The site on this Pseudomonadota kinase poses a problem of mixed chemistry. A loop presents a tryptophan beside a stretch of small aliphatic side chains, while acidic residues, hydroxyls and exposed backbone groups lie around them. A binder has to cover the nonpolar surface without leaving the polar groups short of partners.

The target sequence was: MLIVFTGLPGTGKTTLASRLARELGAVYLRLDVIEQAIRESGIAADVGTSGYRVANGLALGNLRLGHRVVVDCVNPVAESRQAWAQVAADAGARLCDVRVICSDAAEHRRRVETRQGDIPGLVPPTWASVQRHAFDPWDSPPFTVDTAWLTVDAALEAIRTHLSLPA

The starting design was a helical minibinder of 81 residues: RRARRRFLRAFRRAYRRLQRMRRRGEDPEEFIDAAADNLEAILRRFGLDDLLDEFRDYFRNGRTLESFEDFFRFLRRRFRR

The two are predicted to dock like this:
Amino acid sequence: MLIVFTGLPGTGKTTLASRLARELGAVYLRLDVIEQAIRESGIAADVGTSGYRVANGLALGNLRLGHRVVVDCVNPVAESRQAWAQVAADAGARLCDVRVICSDAAEHRRRVETRQGDIPGLVPPTWASVQRHAFDPWDSPPFTVDTAWLTVDAALEAIRTHLSLPA
Amino acid sequence: RRARRRFLRAFRRAYRRLQRMRRRGEDPEEFIDAAADNLEAILRRFGLDDLLDEFRDYFRNGRTLESFEDFFRFLRRRFRR
Repeated sequence: MLIVFTGLPGTGKTTLASRLARELGAVYLRLDVIEQAIRESGIAADVGTSGYRVANGLALGNLRLGHRVVVDCVNPVAESRQAWAQVAADAGARLCDVRVICSDAAEHRRRVETRQGDIPGLVPPTWASVQRHAFDPWDSPPFTVDTAWLTVDAALEAIRTHLSLPA
Repeated sequence: RRARRRFLRAFRRAYRRLQRMRRRGEDPEEFIDAAADNLEAILRRFGLDDLLDEFRDYFRNGRTLESFEDFFRFLRRRFRR
């Protein structure tokens, strides 16, 4: 099973994804960590698609070993979404997309502006940069949780049910 | 009992959010669809089968503001509020 978390910084996506991965004993792939390591290497001025390419390769290998994989990423464009679908297909694994939003703009801004980074060297995004994220429309939006009204525990319960996970 | 209380709290939070969106003139359609999916999933997870059946009945003919309001009134009658 490949579980792909999609969402903007400040939505609570990482909290949900990391807790679910821990509960499942799943391989946890966080794009921010991968991309920061690539930036710090100095190989290129711009990471481009390299972080997603690394994450795609790691996900495929771990799925083929029989592991569940949880991906924590922004996933803003059709190309990255299609790449995750291809990874799942190549592994013969089920693809499960989970979109995380915060529909309360004031609360979302507050979270972005007050969050302390947990990745050494990564500069936290500004509210302006979060708002400028270009998201391709979904033809059919995936299962979505909204942290404006769902607590972390309630959101995880909804996600577990949607994924058909045992209690 | 504990599971029912957790569901009722989640429903009230969704309903308050929906009412706030109404007062601000925001389009609730996407919120209603996502919230109904989440609330149904929570009811299934907690094994609240009677409430799940009622929830499905109230939302059978569409996921609308009216469906949420009608279900809110049902919950008040059922739980004396």

All the structures and binding effects described here were predicted by computation, and none was measured in a laboratory.

At the outset, the binder's first two helices surrounded the target's Trp149, and helix 2 continued along the target helix bearing Glu157, Ala158 and Thr161. Residues numbered up to 81 below are the binder's, and all higher numbers are the target's. At each step a script edited the baseline, meaning the best design so far.

## Step 1: Positions 6 and 39

Arg6 to Met changed a helix 1 residue that grazed the target's Asp153 and Glu157, and Leu39 to Ser changed a helix 2 residue resting against Trp149. Predicted binding was reduced, and the variant could not be placed reliably on the target. Losing nonpolar cover for the tryptophan is a plausible cause, though the two edits were not separated.

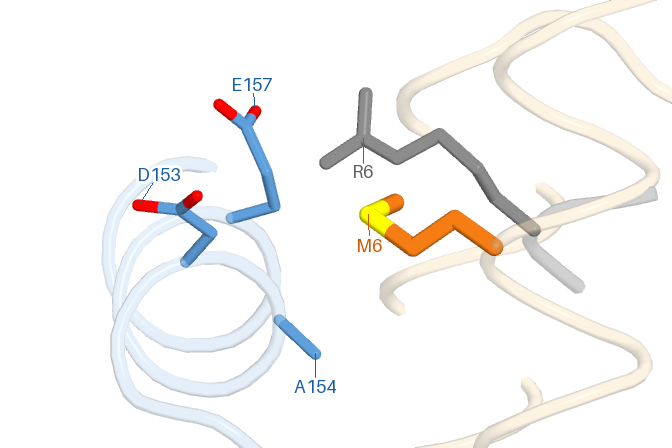
Arg6 to Met near Asp153, Ala154 and Glu157, with the old side chain in gray, the new one in orange and the target's residues in blue. Dashes in these pictures mark polar contacts in a single prediction; the text follows the consensus of the predictions, so the two can differ.

## Step 2: Position 10

Ala10 to Leu enlarged a helix 1 side chain that only just reached the target's Trp149. The modelled interaction got much stronger, and this variant became the baseline. Leu10 lay against the target's Ala154. The branched side chain probably filled space that a methyl group had left open, burying more nonpolar surface without adding any group in need of a hydrogen bond.

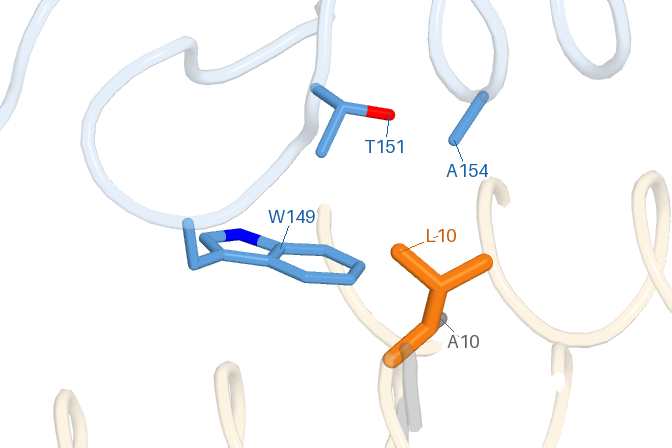
Ala10 to Leu, with the target's Trp149, Thr151 and Ala154.

## Step 3: Positions 13 and 42

Arg13 to Asp came with Ile42 to Asn. In helix 1, Arg13 had leaned on the target's Trp149 and hydrogen-bonded to its backbone, while Ile42 in helix 2 had touched Ala158. The variant was expected to be a far weaker binder, and no dependable model of the complex emerged. Aspartate cannot donate a hydrogen bond as arginine does, and asparagine is a poor partner for a methyl group, so either edit could have been responsible.

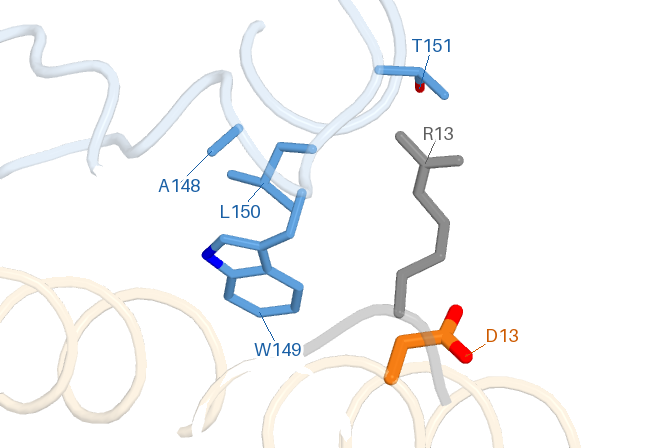
Arg13 to Asp beside the target loop from Ala148 to Thr151.

## Step 4: Positions 14 and 35

Ala14 to Pro and Ala35 to Lys replaced two alanines, in helices 1 and 2 respectively, that both touched the target's Trp149. Predicted binding was sharply reduced, leaving the binder's position uncertain. Proline removes a backbone hydrogen bond and tends to kink a helix, while lysine brings length and charge to a spot that had held a methyl group. Either may have disrupted the fit around the ring.

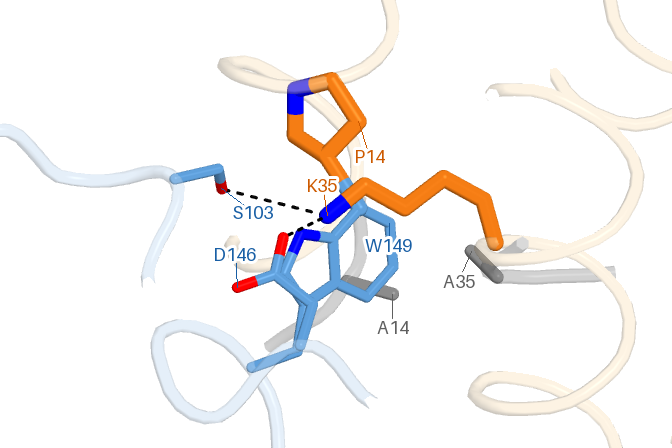
Ala35 to Lys and Ala14 to Pro, with the target's Ser103, Asp146 and Trp149.

## Step 5: Position 38

The single edit was Asn38 to Arg. From helix 2, the asparagine had hydrogen-bonded to the backbone of the target's Thr144 and nestled against Val145, Trp149 and Leu150. The modelled interaction got far weaker, with no trustworthy bound arrangement. Arginine was probably too long for this enclosed spot, and its charge would be costly to bury there.

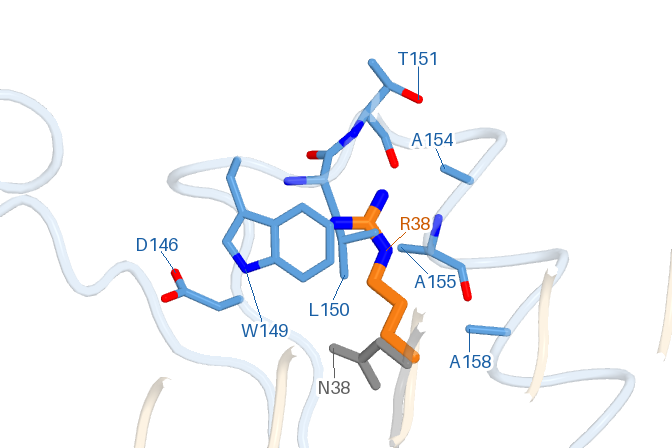
Asn38 to Arg, overlaid on the baseline's pose, near the target's Asp146, Trp149, Leu150 and Ala158.

## Step 6: Position 10

Leu10 to Phe put an aromatic ring where leucine had met the target's Ala154. The result was expected to be a much weaker binder, so the leucine stayed. Phe10 reached both Thr151 and Ala154, but the binder's Ile42 lost contact with Ala158. Taken with step 2, this suggests a size optimum, in which alanine underfilled the space and a rigid ring nudged the neighboring surfaces apart.

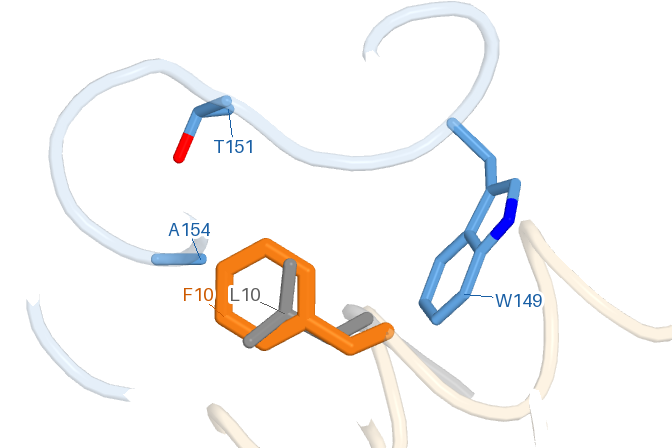
Leu10 to Phe among the target's Trp149, Thr151 and Ala154.

## Step 7: Positions 14 and 45

Ala14 to Pro was paired with Arg45 to Ile. Ala14 had touched the target's Trp149. Arg45, in helix 2, had formed a salt bridge with Glu157 and a hydrogen bond to the Leu165 backbone, while lying against Ala167 and the like-charged Arg160. Predicted binding was greatly reduced, and the complex was poorly defined. Isoleucine can make neither polar interaction, but the proline might have been enough to do the damage.

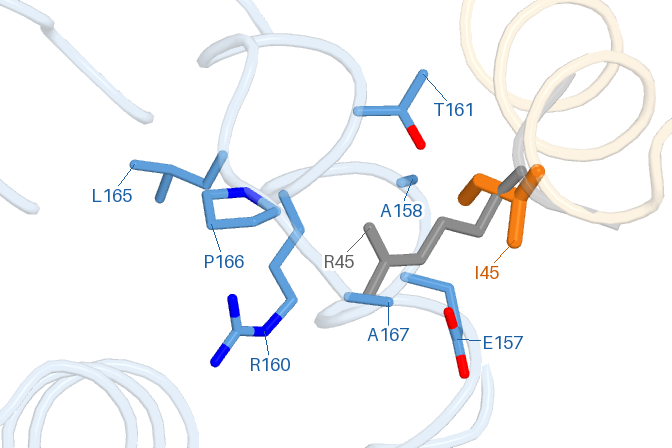
Arg45 to Ile, overlaid on the baseline's pose, near the target's Glu157, Arg160, Leu165 and Ala167.

## Step 8: Positions 13 and 41

The edits were Arg13 to Tyr and Ala41 to Trp. Arg13 had held the backbone of the target's Trp149, and Ala41 in helix 2 had sat against Ala158 and Thr161, its own backbone hydrogen-bonded to the threonine. The modelled interaction got much weaker, and the binder found no convincing placement. Tyrosine may have missed the backbone bond, or tryptophan may have been too bulky where the helices approached so closely.

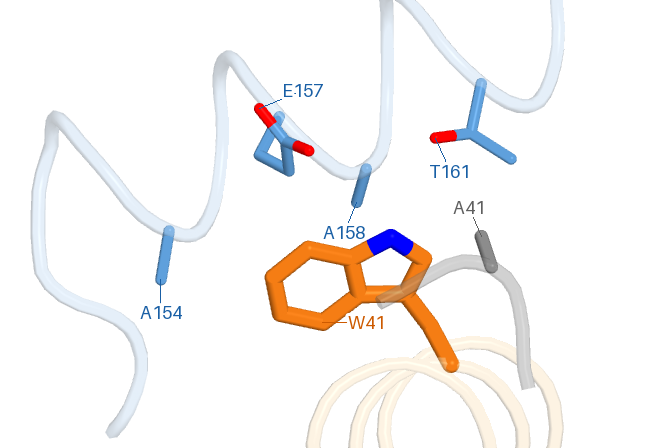
Ala41 to Trp facing the target's Ala154, Glu157, Ala158 and Thr161.

## Step 9: Position 17

Arg17 to Glu reversed the charge of a helix 1 residue that had touched the target's Ser103 and Asp104, hydrogen-bonding to the serine's side chain and backbone. Predicted binding was essentially unchanged, and the edit was not kept. Glu17 retained a bond to Ser103 and reached Ala148 and Trp149, while the binder's Arg20 met Asp104. These gains may have offset repulsion from the nearby Asp104 and Asp146.

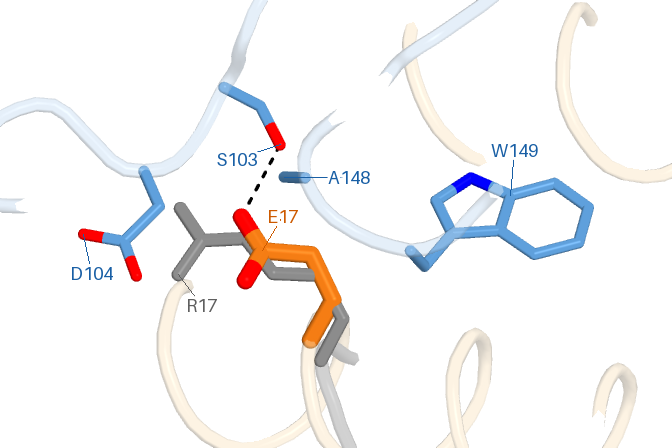
Arg17 to Glu, with the target's Ser103, Asp104, Ala148 and Trp149.

## Step 10: Positions 14 and 37

Ala14 to Met lengthened a side chain touching the target's Trp149, and Asp37 to Asn neutralized a helix 2 residue that skimmed Phe143. Predicted binding was improved, and both edits entered the baseline. Each new residue kept the same partner, so the contacts alone do not explain the gain. Flexible methionine may have covered the ring more fully, or removing the negative charge may have helped.

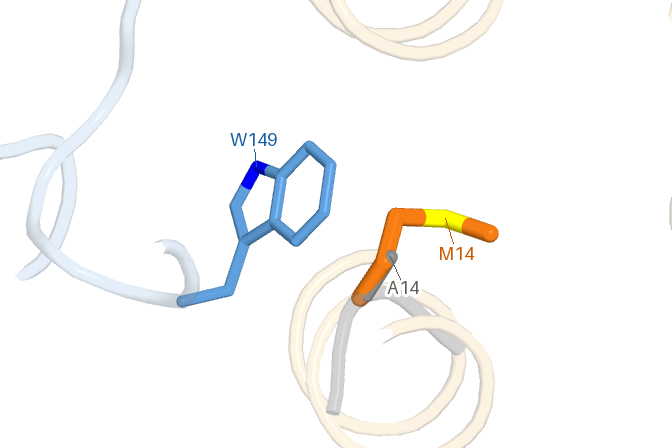
Ala14 to Met next to the target's Trp149.

## Step 11: Positions 17 and 44

Arg17 to His was combined with Arg44 to Leu. Arg17 had bonded to the target's Ser103 and touched Asp104, and Arg44 in helix 2 had rested on Thr161. This variant was expected to be a stronger binder and became the baseline.

His17 kept a hydrogen bond to Ser103 and the Asp104 contact, adding Ala148 and Trp149, while Leu44 stayed on Thr161. Elsewhere the binder's Leu10 gained Trp149 and Leu150, and its Phe31 left Trp149 for Ile101. A compact polar ring may suit the boundary between serine and tryptophan, and leucine may suit the threonine's methyl group, but the credit cannot be divided.

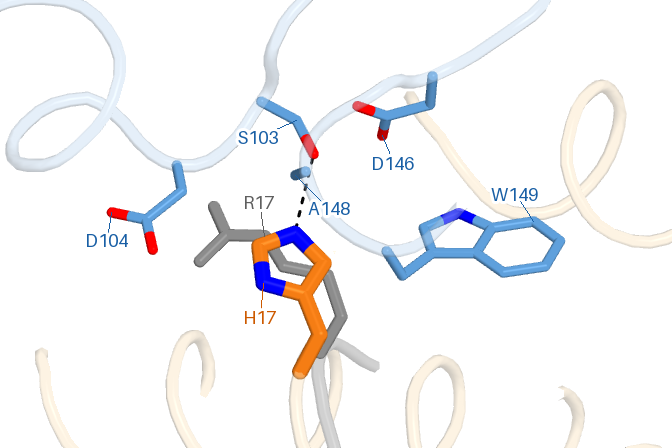
Arg17 to His among the target's Ser103, Asp104, Asp146, Ala148 and Trp149.

## Step 12: Position 38

Asn38 to Ser shortened the residue that bonded to the target's Thr144 backbone and touched Val145, Trp149 and Leu150. The modelled interaction stayed about as strong, and the baseline kept asparagine. Serine preserved the backbone bond and the Trp149 contact but gave up the other two, while neighboring contacts rearranged. This suggests that the hydrogen bond mattered more than filling the whole space.

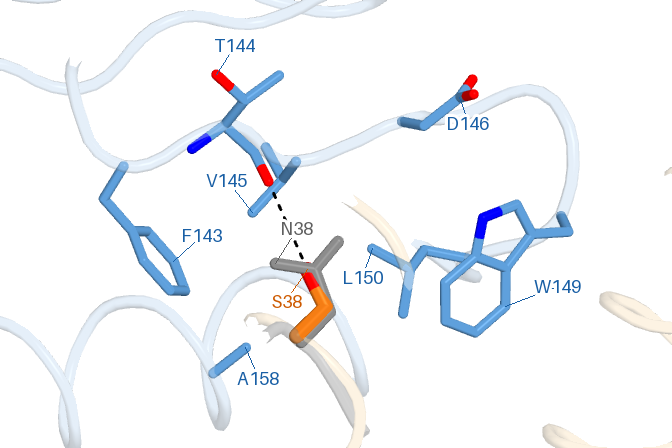
Asn38 to Ser, with the target's Thr144, Val145, Trp149 and Leu150.

## Step 13: Positions 3 and 58

Ala3 to Arg in helix 1 and Tyr58 to Phe in helix 3 altered residues with no persistent hold on the target. Predicted binding was about the same, and neither edit was carried forward. The new side chains also stayed clear of the kinase, which probably explains the lack of effect.

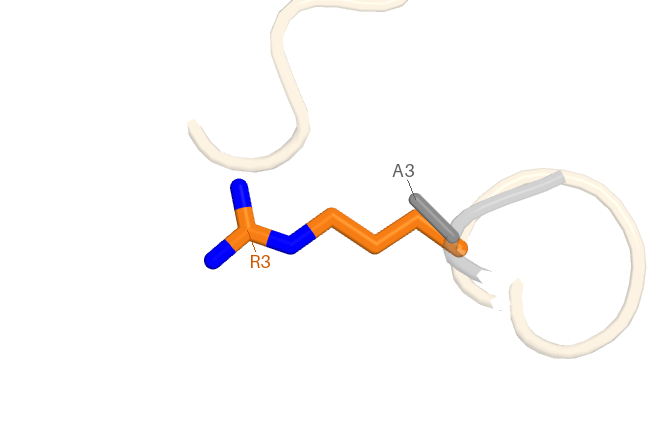
Ala3 to Arg, with no target residue near enough to be drawn.

## Step 14: Positions 30 and 46

Glu30 to Asp and Phe46 to Arg both fell in helix 2. Glu30 had no lasting target contact in this baseline, whereas Phe46 lay against Glu157. The variant was expected to bind about as well, so the baseline stood. Asp30 remained unengaged, and Arg46 formed a salt bridge with Glu157. Among other shifts, the binder's Phe31 traded Ile101 and Ser103 for Trp149. A salt bridge at an interface edge often barely repays the cost of shedding water, which may have applied here.

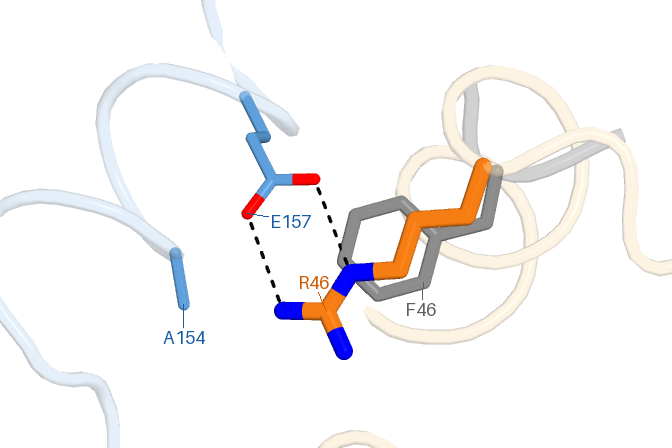
Phe46 to Arg near the target's Ala154 and Glu157.

## Step 15: Positions 21 and 39

Met21 to Ala trimmed a helix 1 residue that brushed the target's Ser103, and Leu39 to Glu replaced one of the side chains against Trp149. The modelled interaction got weaker. Ala21 made no regular contact, and Glu39 still touched the tryptophan. The binder's Glu30 gained a salt bridge with Arg99, but Ile42 slipped off Ala158. As in step 1, a polar residue at position 39 is the likely culprit, although both steps included another edit.

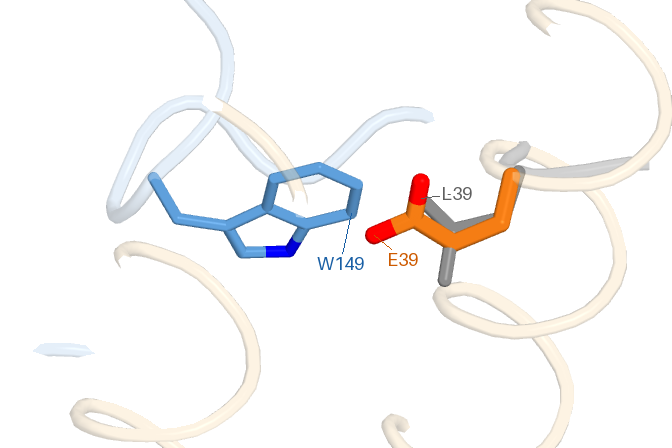
Leu39 to Glu beside the target's Trp149.

## Step 16: Positions 39 and 41

Leu39 to Phe and Ala41 to Met enlarged two residues, the first touching the target's Trp149 and the second Ala158 and Thr161. Predicted binding hardly changed, and the pair was not adopted. Phe39 stayed on the tryptophan, and Met41 extended its reach to Phe143 and His162. However, its backbone bond to Thr161 disappeared, as did the Ile42 contact with Ala158 and the Arg45 salt bridge. The added nonpolar contact may simply have balanced those losses.

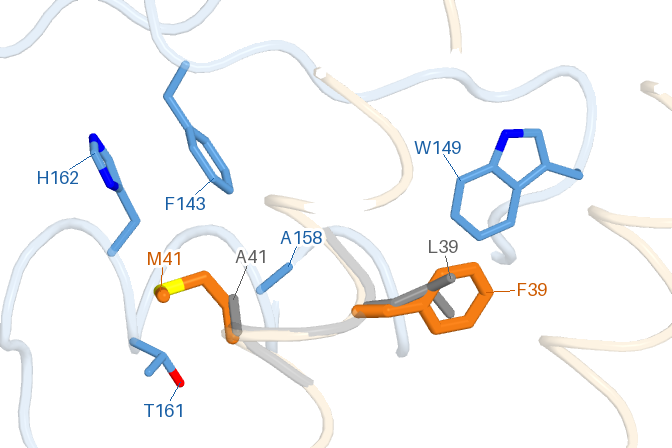
Ala41 to Met and Leu39 to Phe, with the target's Phe143, Trp149, Ala158, Thr161 and His162.

## Step 17: Positions 13 and 31

Arg13 to Glu came with Phe31 to Asp. The arginine had bonded to the target's Trp149 backbone, and the phenylalanine in helix 2 had covered Ile101 and Ser103. A large reduction in predicted binding followed, and the bound geometry became uncertain. The loss of a hydrogen-bond donor, the loss of a ring and the addition of negative charge near the target's aspartates could each have contributed.

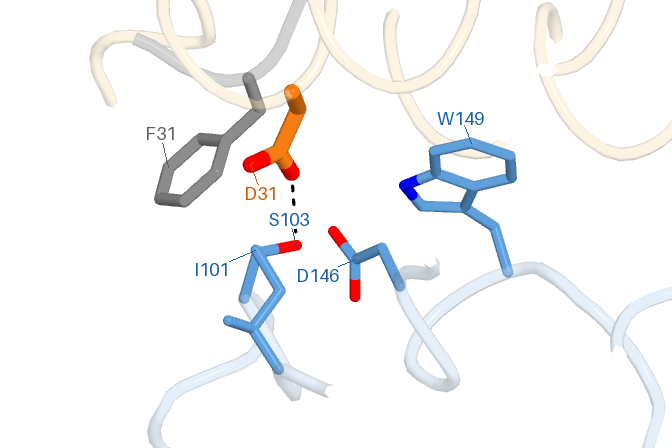
Phe31 to Asp, with the target's Ile101, Ser103, Asp146 and Trp149.

## Step 18: Positions 17 and 38

His17 to Leu and Asn38 to Met replaced two residues that touched the target's Trp149 and hydrogen-bonded to Ser103 and the Thr144 backbone, respectively. The variant was expected to be a far weaker binder. Leu17 kept histidine's other contacts, and Met38 spread more widely than asparagine, reaching Phe143 and Ala158. Yet both hydrogen bonds were gone, along with the Ala41 bond to Thr161 and the Ala35 contact with Trp149. Extra nonpolar contact apparently could not make up for stranded polar groups and a disturbed fit, though neither edit was tested alone.

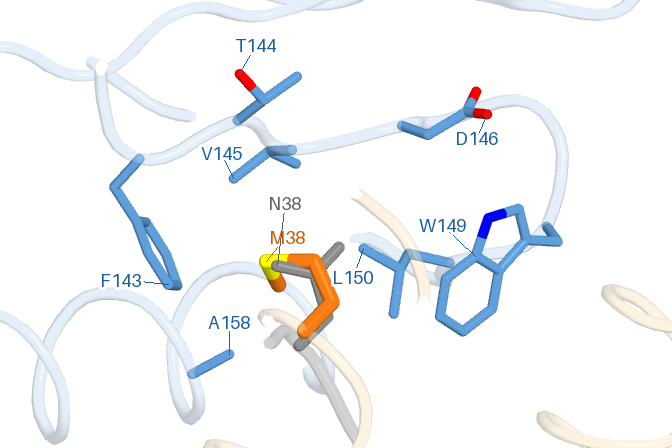
Asn38 to Met among the target's Phe143, Thr144, Val145, Trp149, Leu150 and Ala158.

## What the predictions favor

The best design was the one from step 11, carrying Ala10 to Leu, Ala14 to Met, Arg17 to His, Asp37 to Asn and Arg44 to Leu. Its interface was modelled with confidence, and it was expected to be a much stronger binder than the starting design.

Its sequence was: RRARRRFLRLFRRMYRHLQRMRRRGEDPEEFIDAAANNLEAILLRFGLDDLLDEFRDYFRNGRTLESFEDFFRFLRRRFRR

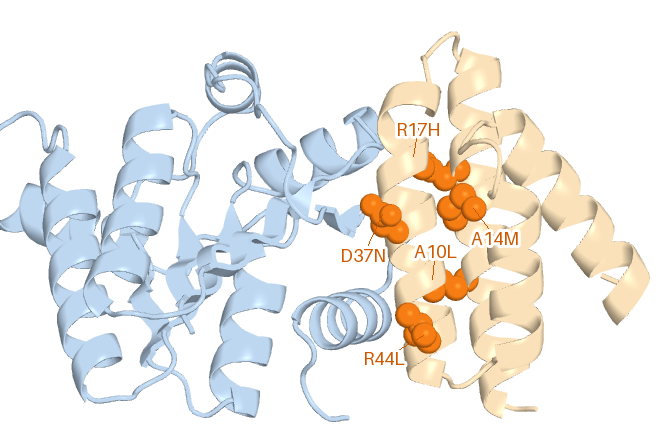
The whole final complex, with the target in pale blue, the binder in pale orange and the side chains that differ from the start as orange spheres.

The predictions favor a well-fitted nonpolar collar around the target's Trp149, built here from the binder's Leu10, Met14, Ala35 and Leu39. The clearest evidence was at position 10, where leucine far outperformed both alanine and phenylalanine. Position 39 appeared to accept leucine or phenylalanine. Further along helix 2, Ala41, Ile42 and Leu44 extended the nonpolar surface over the target's Ala158 and Thr161.

They also favor hydrogen bonds in and around that collar. Position 38 called for a small polar side chain, asparagine or serine, to meet the Thr144 backbone, and position 17 for one able to bond to Ser103, such as histidine. Arg13 on the Trp149 backbone and Arg45 beside Glu157 and Leu165 look worth keeping, although neither was edited in isolation.

The predictions argue against an aromatic ring at position 10 and a long side chain at 38. Less directly, from paired edits, they disfavor proline at 14, lysine at 35, tryptophan at 41, and polar or acidic replacements at 31, 39 and 42. Reaching more target residues was not enough in itself: the favored side chains fitted the available space and left the target's polar groups with partners.